# Side chains at work: a minibinder for haloacid dehalogenase

The target is a bacterial haloacid dehalogenase: MDLAAIAFDVNGTLIEIRTDDHSQDAFRAVGHYLTYQGIDLRRHHLSELYFDRLKAQQRNSPEAHPEFDGPGIWRSIVEDFASDYTRRLPPQRLAELPLTLAEIYRGVSRRKLKLYPHVRSTLRVLREHFPLAVVSDGQSSYARGELHKVGLTEFFHPIVVSGDHGFRKPDRRLFQFALDGMGVPADKTLYVGNDMHRDIFGAQEAGLRTVMYDSDQGTKEHHGCRPDHRITDFRDLLGLVGL

The starting binder has 75 residues: MTISDRIKEAFGLTDEELFAWLYDGDNDSVERRARKALRKALDEDDDDGSTEEQRRRIGEIVELVAPLLRAAYRR

The site is largely helical. Binder helices 3 and 4 cover a hydrophobic patch formed by target A29, Y33, I104 and V108, along with the rings of target H32 and Y36. Around this patch lie charged target residues, including D25, R28, R42, R43, R93, E103, R110 and K149.

Every structure and binding outcome here is computed, and none is measured. Each mutant is made from the best design so far, called the template, and compared with it. Replacements always refer to the binder.

## E52L

Binder E52, on helix 4, has no stable contact with the target. How does E52L change binding?

Result: It boosts predicted binding, and the mutant becomes the template. L52 rests against target D40. Leucine probably adds contact surface while removing a negative charge near that aspartate.

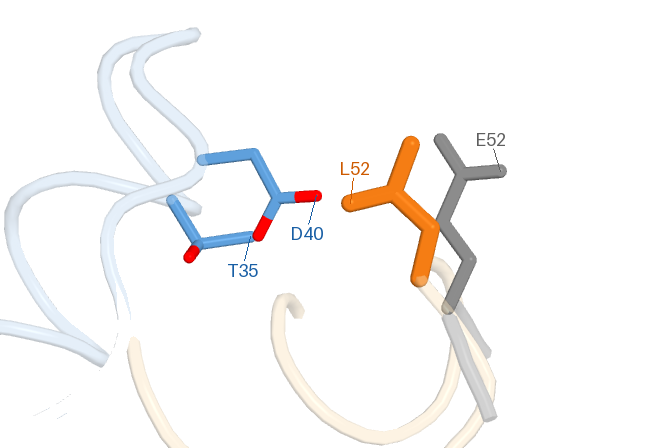
E52L is shown with the old side chain in gray, the new one in orange, and target T35 and D40 in blue. Each close-up shows one of several predicted models, with close polar atoms joined by dashes; the text follows the consensus of the predictions, so the two can differ.

## R6A

Binder R6, on helix 1, only grazes target Y36. With R6A, would the binder hold on more firmly?

Result: No, far less firmly in the prediction, so R6 stays. The mutant has no reliable bound pose. Such a light contact does not explain so large a loss, though the arginine may also support the binder's fold.

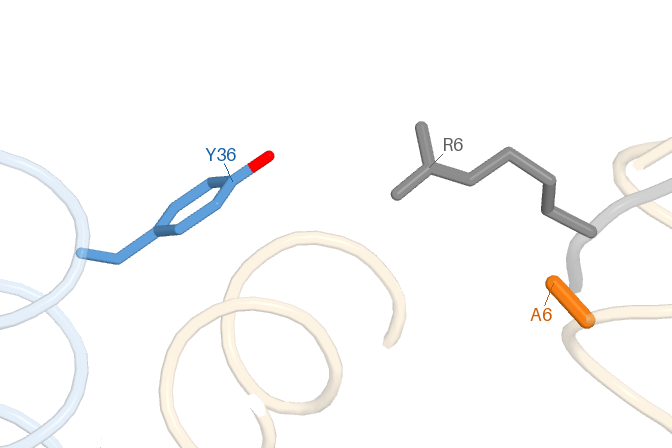
R6A is shown beside target Y36.

## L52H+G59V

Binder L52 lies against target D40, while G59, also on helix 4, brushes target H32, Y33 and Y36. Up, down or flat: where does L52H+G59V take binding?

Result: Far down, by prediction, and the template stands. No convincing complex emerges. Valine may crowd the rings that glycine accommodates, or histidine may undo leucine's benefit, but the effects cannot be separated.

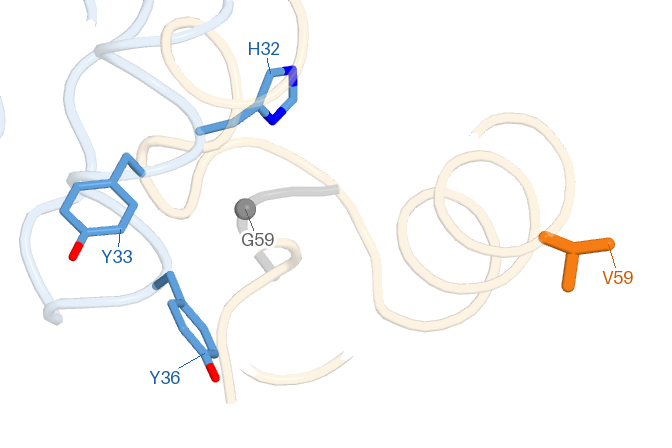
G59V is laid onto the template's pose beside target H32, Y33 and Y36.

## A10V+D45A

Binder A10, on helix 1, has no lasting target contact, whereas loop residue D45 touches and hydrogen-bonds to target H32. How would binding shift with A10V+D45A?

Result: It is expected to weaken greatly, and the pair is dropped. The binder can no longer be placed with confidence. Alanine's side chain cannot hydrogen-bond to target H32, a plausible cause that this pair does not isolate.

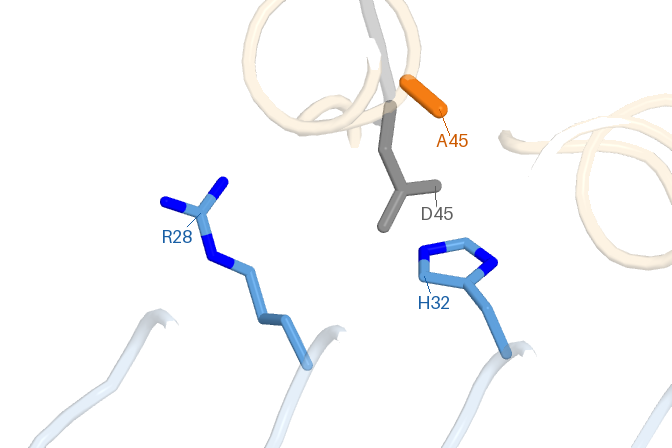
D45A is shown with target R28 and H32.

## R55Q+A72L

Binder R55 lies along target H32, T35 and R42, forms a salt bridge with D40, and hydrogen-bonds to T35 and the backbones of G31 and L41. The backbone of binder A72 bonds to target H148. What does R55Q+A72L do to binding?

Result: It sharply erodes predicted binding, so the template stays. The mutant's pose is uncertain. Shorter, neutral glutamine probably cannot sustain arginine's network, although added bulk at position 72 could also contribute.

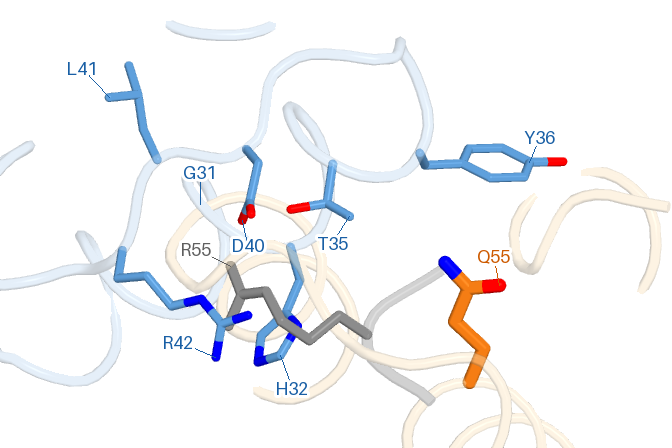
R55Q is laid onto the template's pose among target residues including H32, T35, D40 and R42.

## D47Y

Binder loop residue D47 forms a salt bridge with target R43, and its backbone hydrogen-bonds to target R42. Would D47Y give a firmer hold?

Result: No, the computed hold is much weaker, and D47 remains. No dependable pose is found. Trading a small acid for a bulky, neutral ring probably suits this arginine-rich edge poorly.

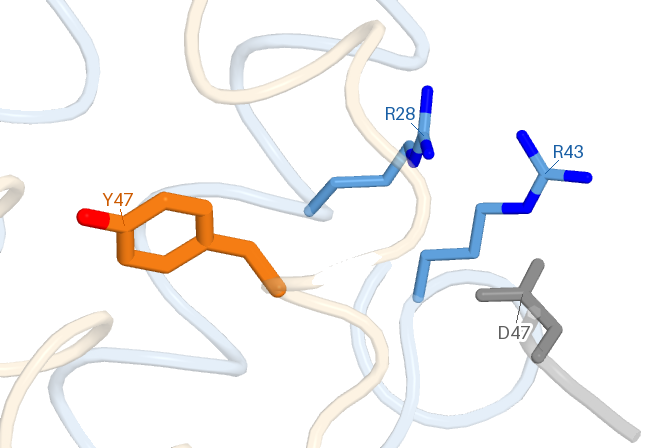
D47Y is laid onto the template's pose near target R28 and R43.

## V62I

Binder V62, on helix 4, nestles against target A29, Y33 and I104. Is binding up, down or flat with V62I?

Result: Down, in the prediction, so valine stays. I62 still meets target A29 and Y33, but touches H32 in place of I104. The extra carbon seems to disturb a close fit, suggesting that shape matters here as well as hydrophobicity.

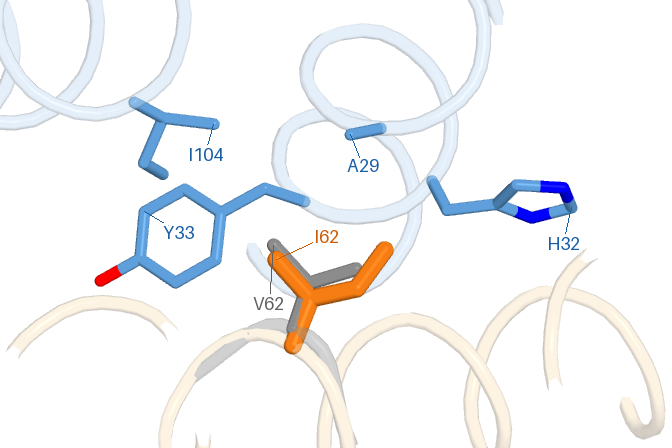
V62I is shown with target A29, H32, Y33 and I104.

## L42F+E63K

Binder L42 leans on target D25 and R28. Binder E63 lies against target Y33 and Y36, hydrogen-bonds to Y36 and pairs with R93. How would binding respond to L42F+E63K?

Result: It is predicted to weaken severely, and neither replacement is kept. The binder finds no trustworthy placement. Phenylalanine may be too large, and lysine may repel target R93, so either or both could be responsible.

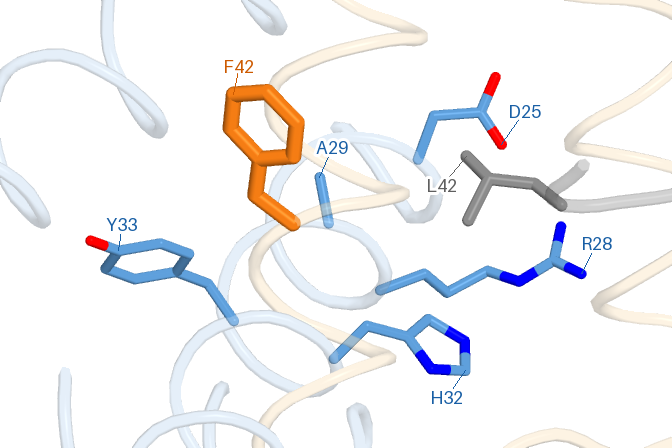
L42F is laid onto the template's pose beside target D25, R28, A29, H32 and Y33.

## S50G

Binder S50, in the loop before helix 4, makes only glancing contact with target R42. How does S50G alter binding?

Result: It boosts modelled binding, and G50 joins the template. The backbones of binder G50 and D48 now hydrogen-bond to target R42, and binder D46 pairs with target R28, while binder D47 gives up its bonds to target R42 and R43. Glycine's flexibility probably lets the loop settle more favorably.

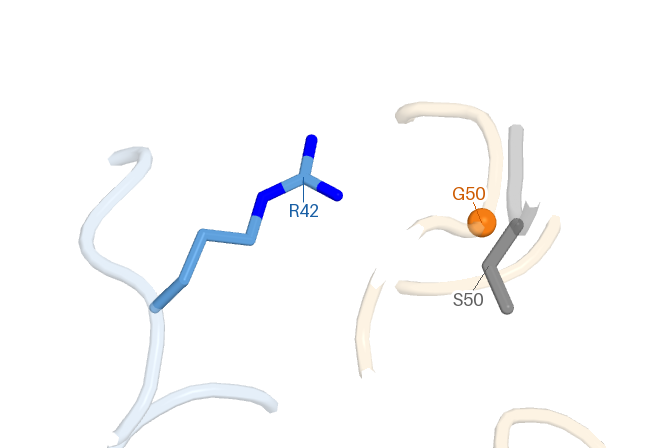
S50G is shown beside target R42.

## N27A

Binder N27, on helix 3, has no persistent target contact. Would the binder grip more firmly with N27A?

Result: No, the predicted grip is about the same, and the template is unchanged. Alanine also finds no steady partner, which may explain the indifference. Elsewhere, binder A71 loses touch with target G145.

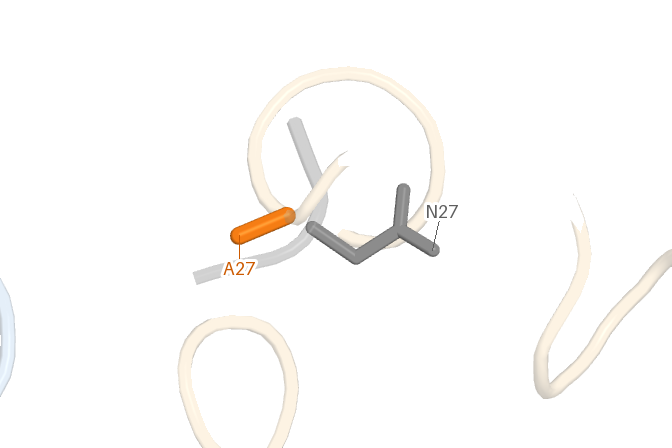
N27A is shown with no target residue close enough to draw.

## A10V+P67L

Neither binder A10 nor P67, on helix 4, consistently touches the target. Up, down or flat: what follows from A10V+P67L?

Result: Predicted binding goes up, and both replacements enter the template. Neither new residue engages the target. Elsewhere, binder D28 gains a salt bridge to target K149, and binder R70 and Y73 gain hydrogen bonds to target T100 and R110, respectively. Some contacts disappear, including binder E63's hydrogen bond to target Y36.

Removing proline may regularize helix 4, or valine may improve internal packing. That A10V is tolerated here also points toward D45A as the trouble in the earlier pair.

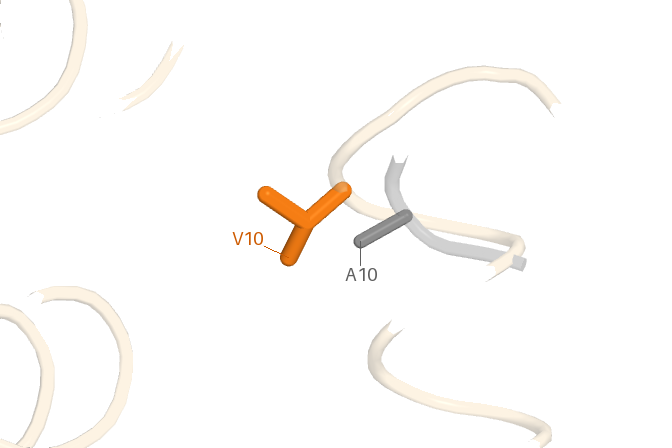
A10V is shown with no target residue within drawing range.

## I7M+N27A

Binder I7, on helix 1, has no regular target contact, while N27 in this template rests against target K149. How would binding shift with I7M+N27A?

Result: It is expected to strengthen, and both replacements are carried forward. A27 keeps the contact with target K149, M7 stays off the interface, and binder R35 gains a hydrogen bond to the backbone of target R110. Methionine may adjust helix packing, but N27A was tested alone only on an older template, so neither earns sole credit.

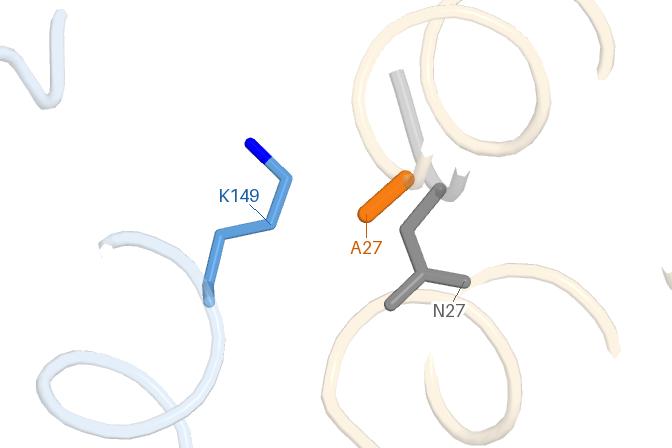
N27A is shown beside target K149.

## G49E

Binder loop residue G49 just skims target R42. What effect does G49E have on binding?

Result: It leaves predicted binding about as it is, and G49 stays. Glutamate likewise makes only faint contact with target R42. An opposite charge nearby apparently offers little when no salt bridge forms.

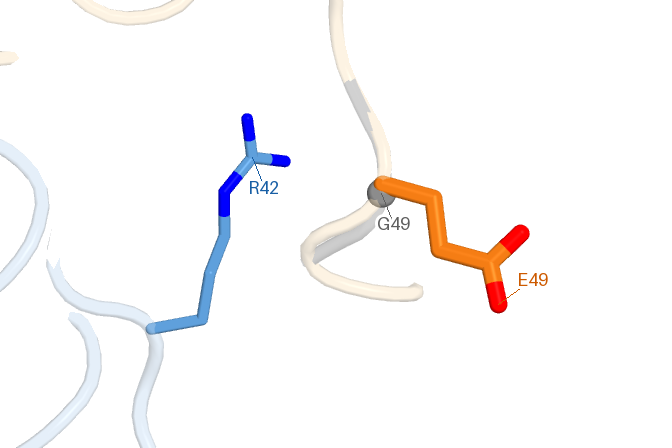
G49E is shown beside target R42.

## D24K+D45V

Binder D24, in a loop, has no steady target partner. Binder D45 touches and hydrogen-bonds to target H32, and its backbone bonds to target R28. Would D24K+D45V tighten the hold?

Result: No, the modelled hold loosens, and the template stands. V45 keeps the backbone bond but loses target H32, and binder D46, G50 and L52 also lose contacts. Aspartate may anchor this whole loop, though D24K's share is unknown.

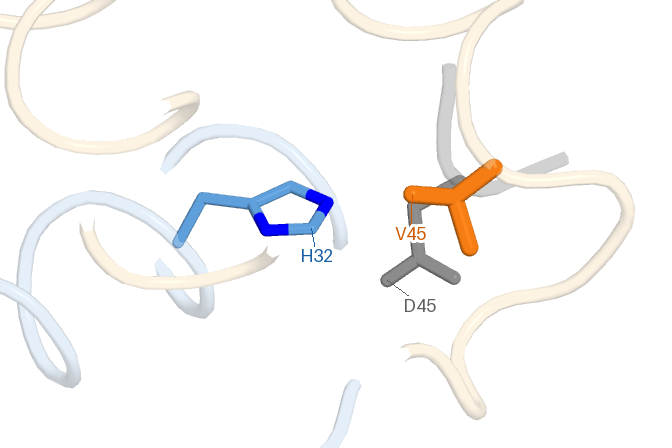
D45V is shown beside target H32.

## D45V+G50S

Binder D45 engages target H32 and R28, while the backbone of G50 bonds to target R42. Does D45V+G50S send binding up or down, or leave it flat?

Result: Down, as computed, so neither replacement is adopted. V45 again loses target H32, S50 lets go of target R42, and binder D46 and D48 lose hydrogen bonds. Binder D47 picks up target R28 and H32, apparently without making up the difference. Both replacements may unsettle the loop.

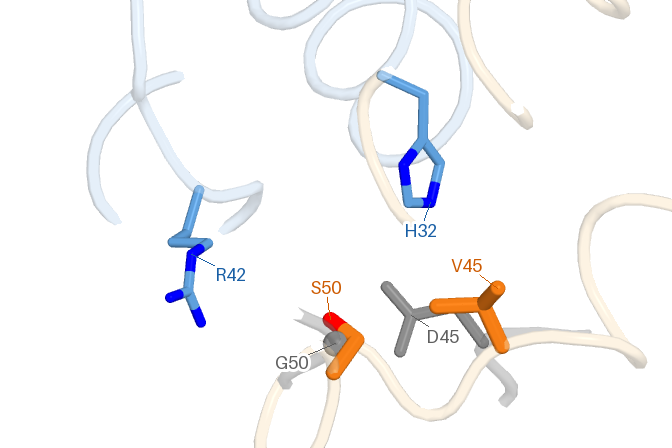
D45V+G50S is shown with target H32 and R42.

## I58T

Binder I58, on helix 4, sits against target H32. How would binding move if the binder took on I58T?

Result: It is predicted to weaken, so I58 remains. Threonine still touches target H32, but binder D46 and D48 lose hydrogen bonds to target R28, R42 and R43. A smaller, more polar side chain may give less support to the histidine and the neighboring binder loop.

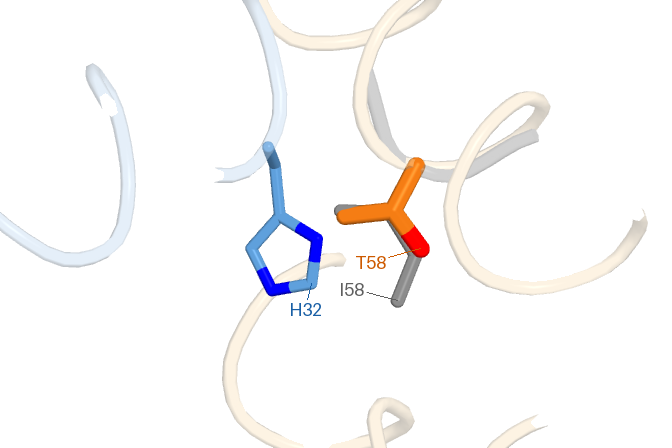
I58T is shown beside target H32.

## What this target wants from a binder

The best design carries I7M+A10V+N27A+S50G+E52L+P67L and is predicted to bind far better than the start, with a confidently modelled interface.

Its sequence is: MTISDRMKEVFGLTDEELFAWLYDGDADSVERRARKALRKALDEDDDDGGTLEQRRRIGEIVELVALLLRAAYRR

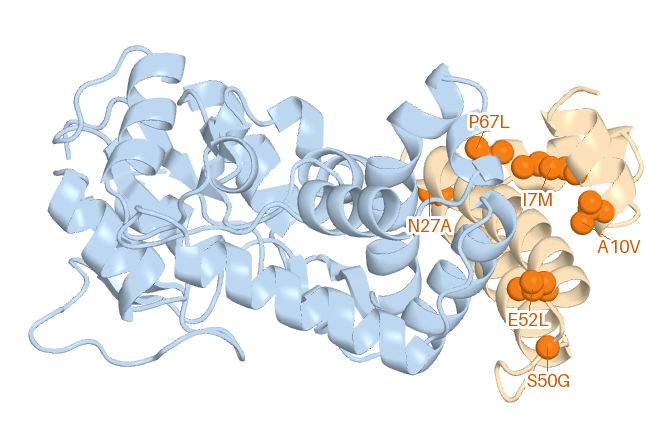
The final complex shows the target in pale blue and the binder in pale orange, with side chains that differ from the start as orange spheres.

At the center, the predictions favor closely fitted nonpolar side chains. Binder L38, V62 and A66 cover the target's hydrophobic patch, and binder I58 meets target H32. Valine is preferred to isoleucine at 62, isoleucine to threonine at 58, and leucine to glutamate at 52, beside target D40.

Around the rim, they favor complementary charges. Binder D28 and E31 pair with target K149, binder R39 with target D25, binder E63 with target R93, and binder R70 with target E103. Long or aromatic side chains extend the interface: binder R6 hydrogen-bonds to target Y36, binder R55 spans target H32, T35 and R42, and binder Y73 settles among target R110, L113 and K149.

In the binder loop facing target R28, H32, R42 and R43, the predictions favor aspartate at 47, probably also at 45, and glycine at 50. Replacements away from the interface can help too, although their benefits appear here only in pairs.

The predictions argue against trimming binder R6 to alanine or putting tyrosine at 47. More tentatively, since the evidence comes from paired replacements, they discourage extra bulk at 42, 59 or 72, a positive charge at 63, and the loss of R55.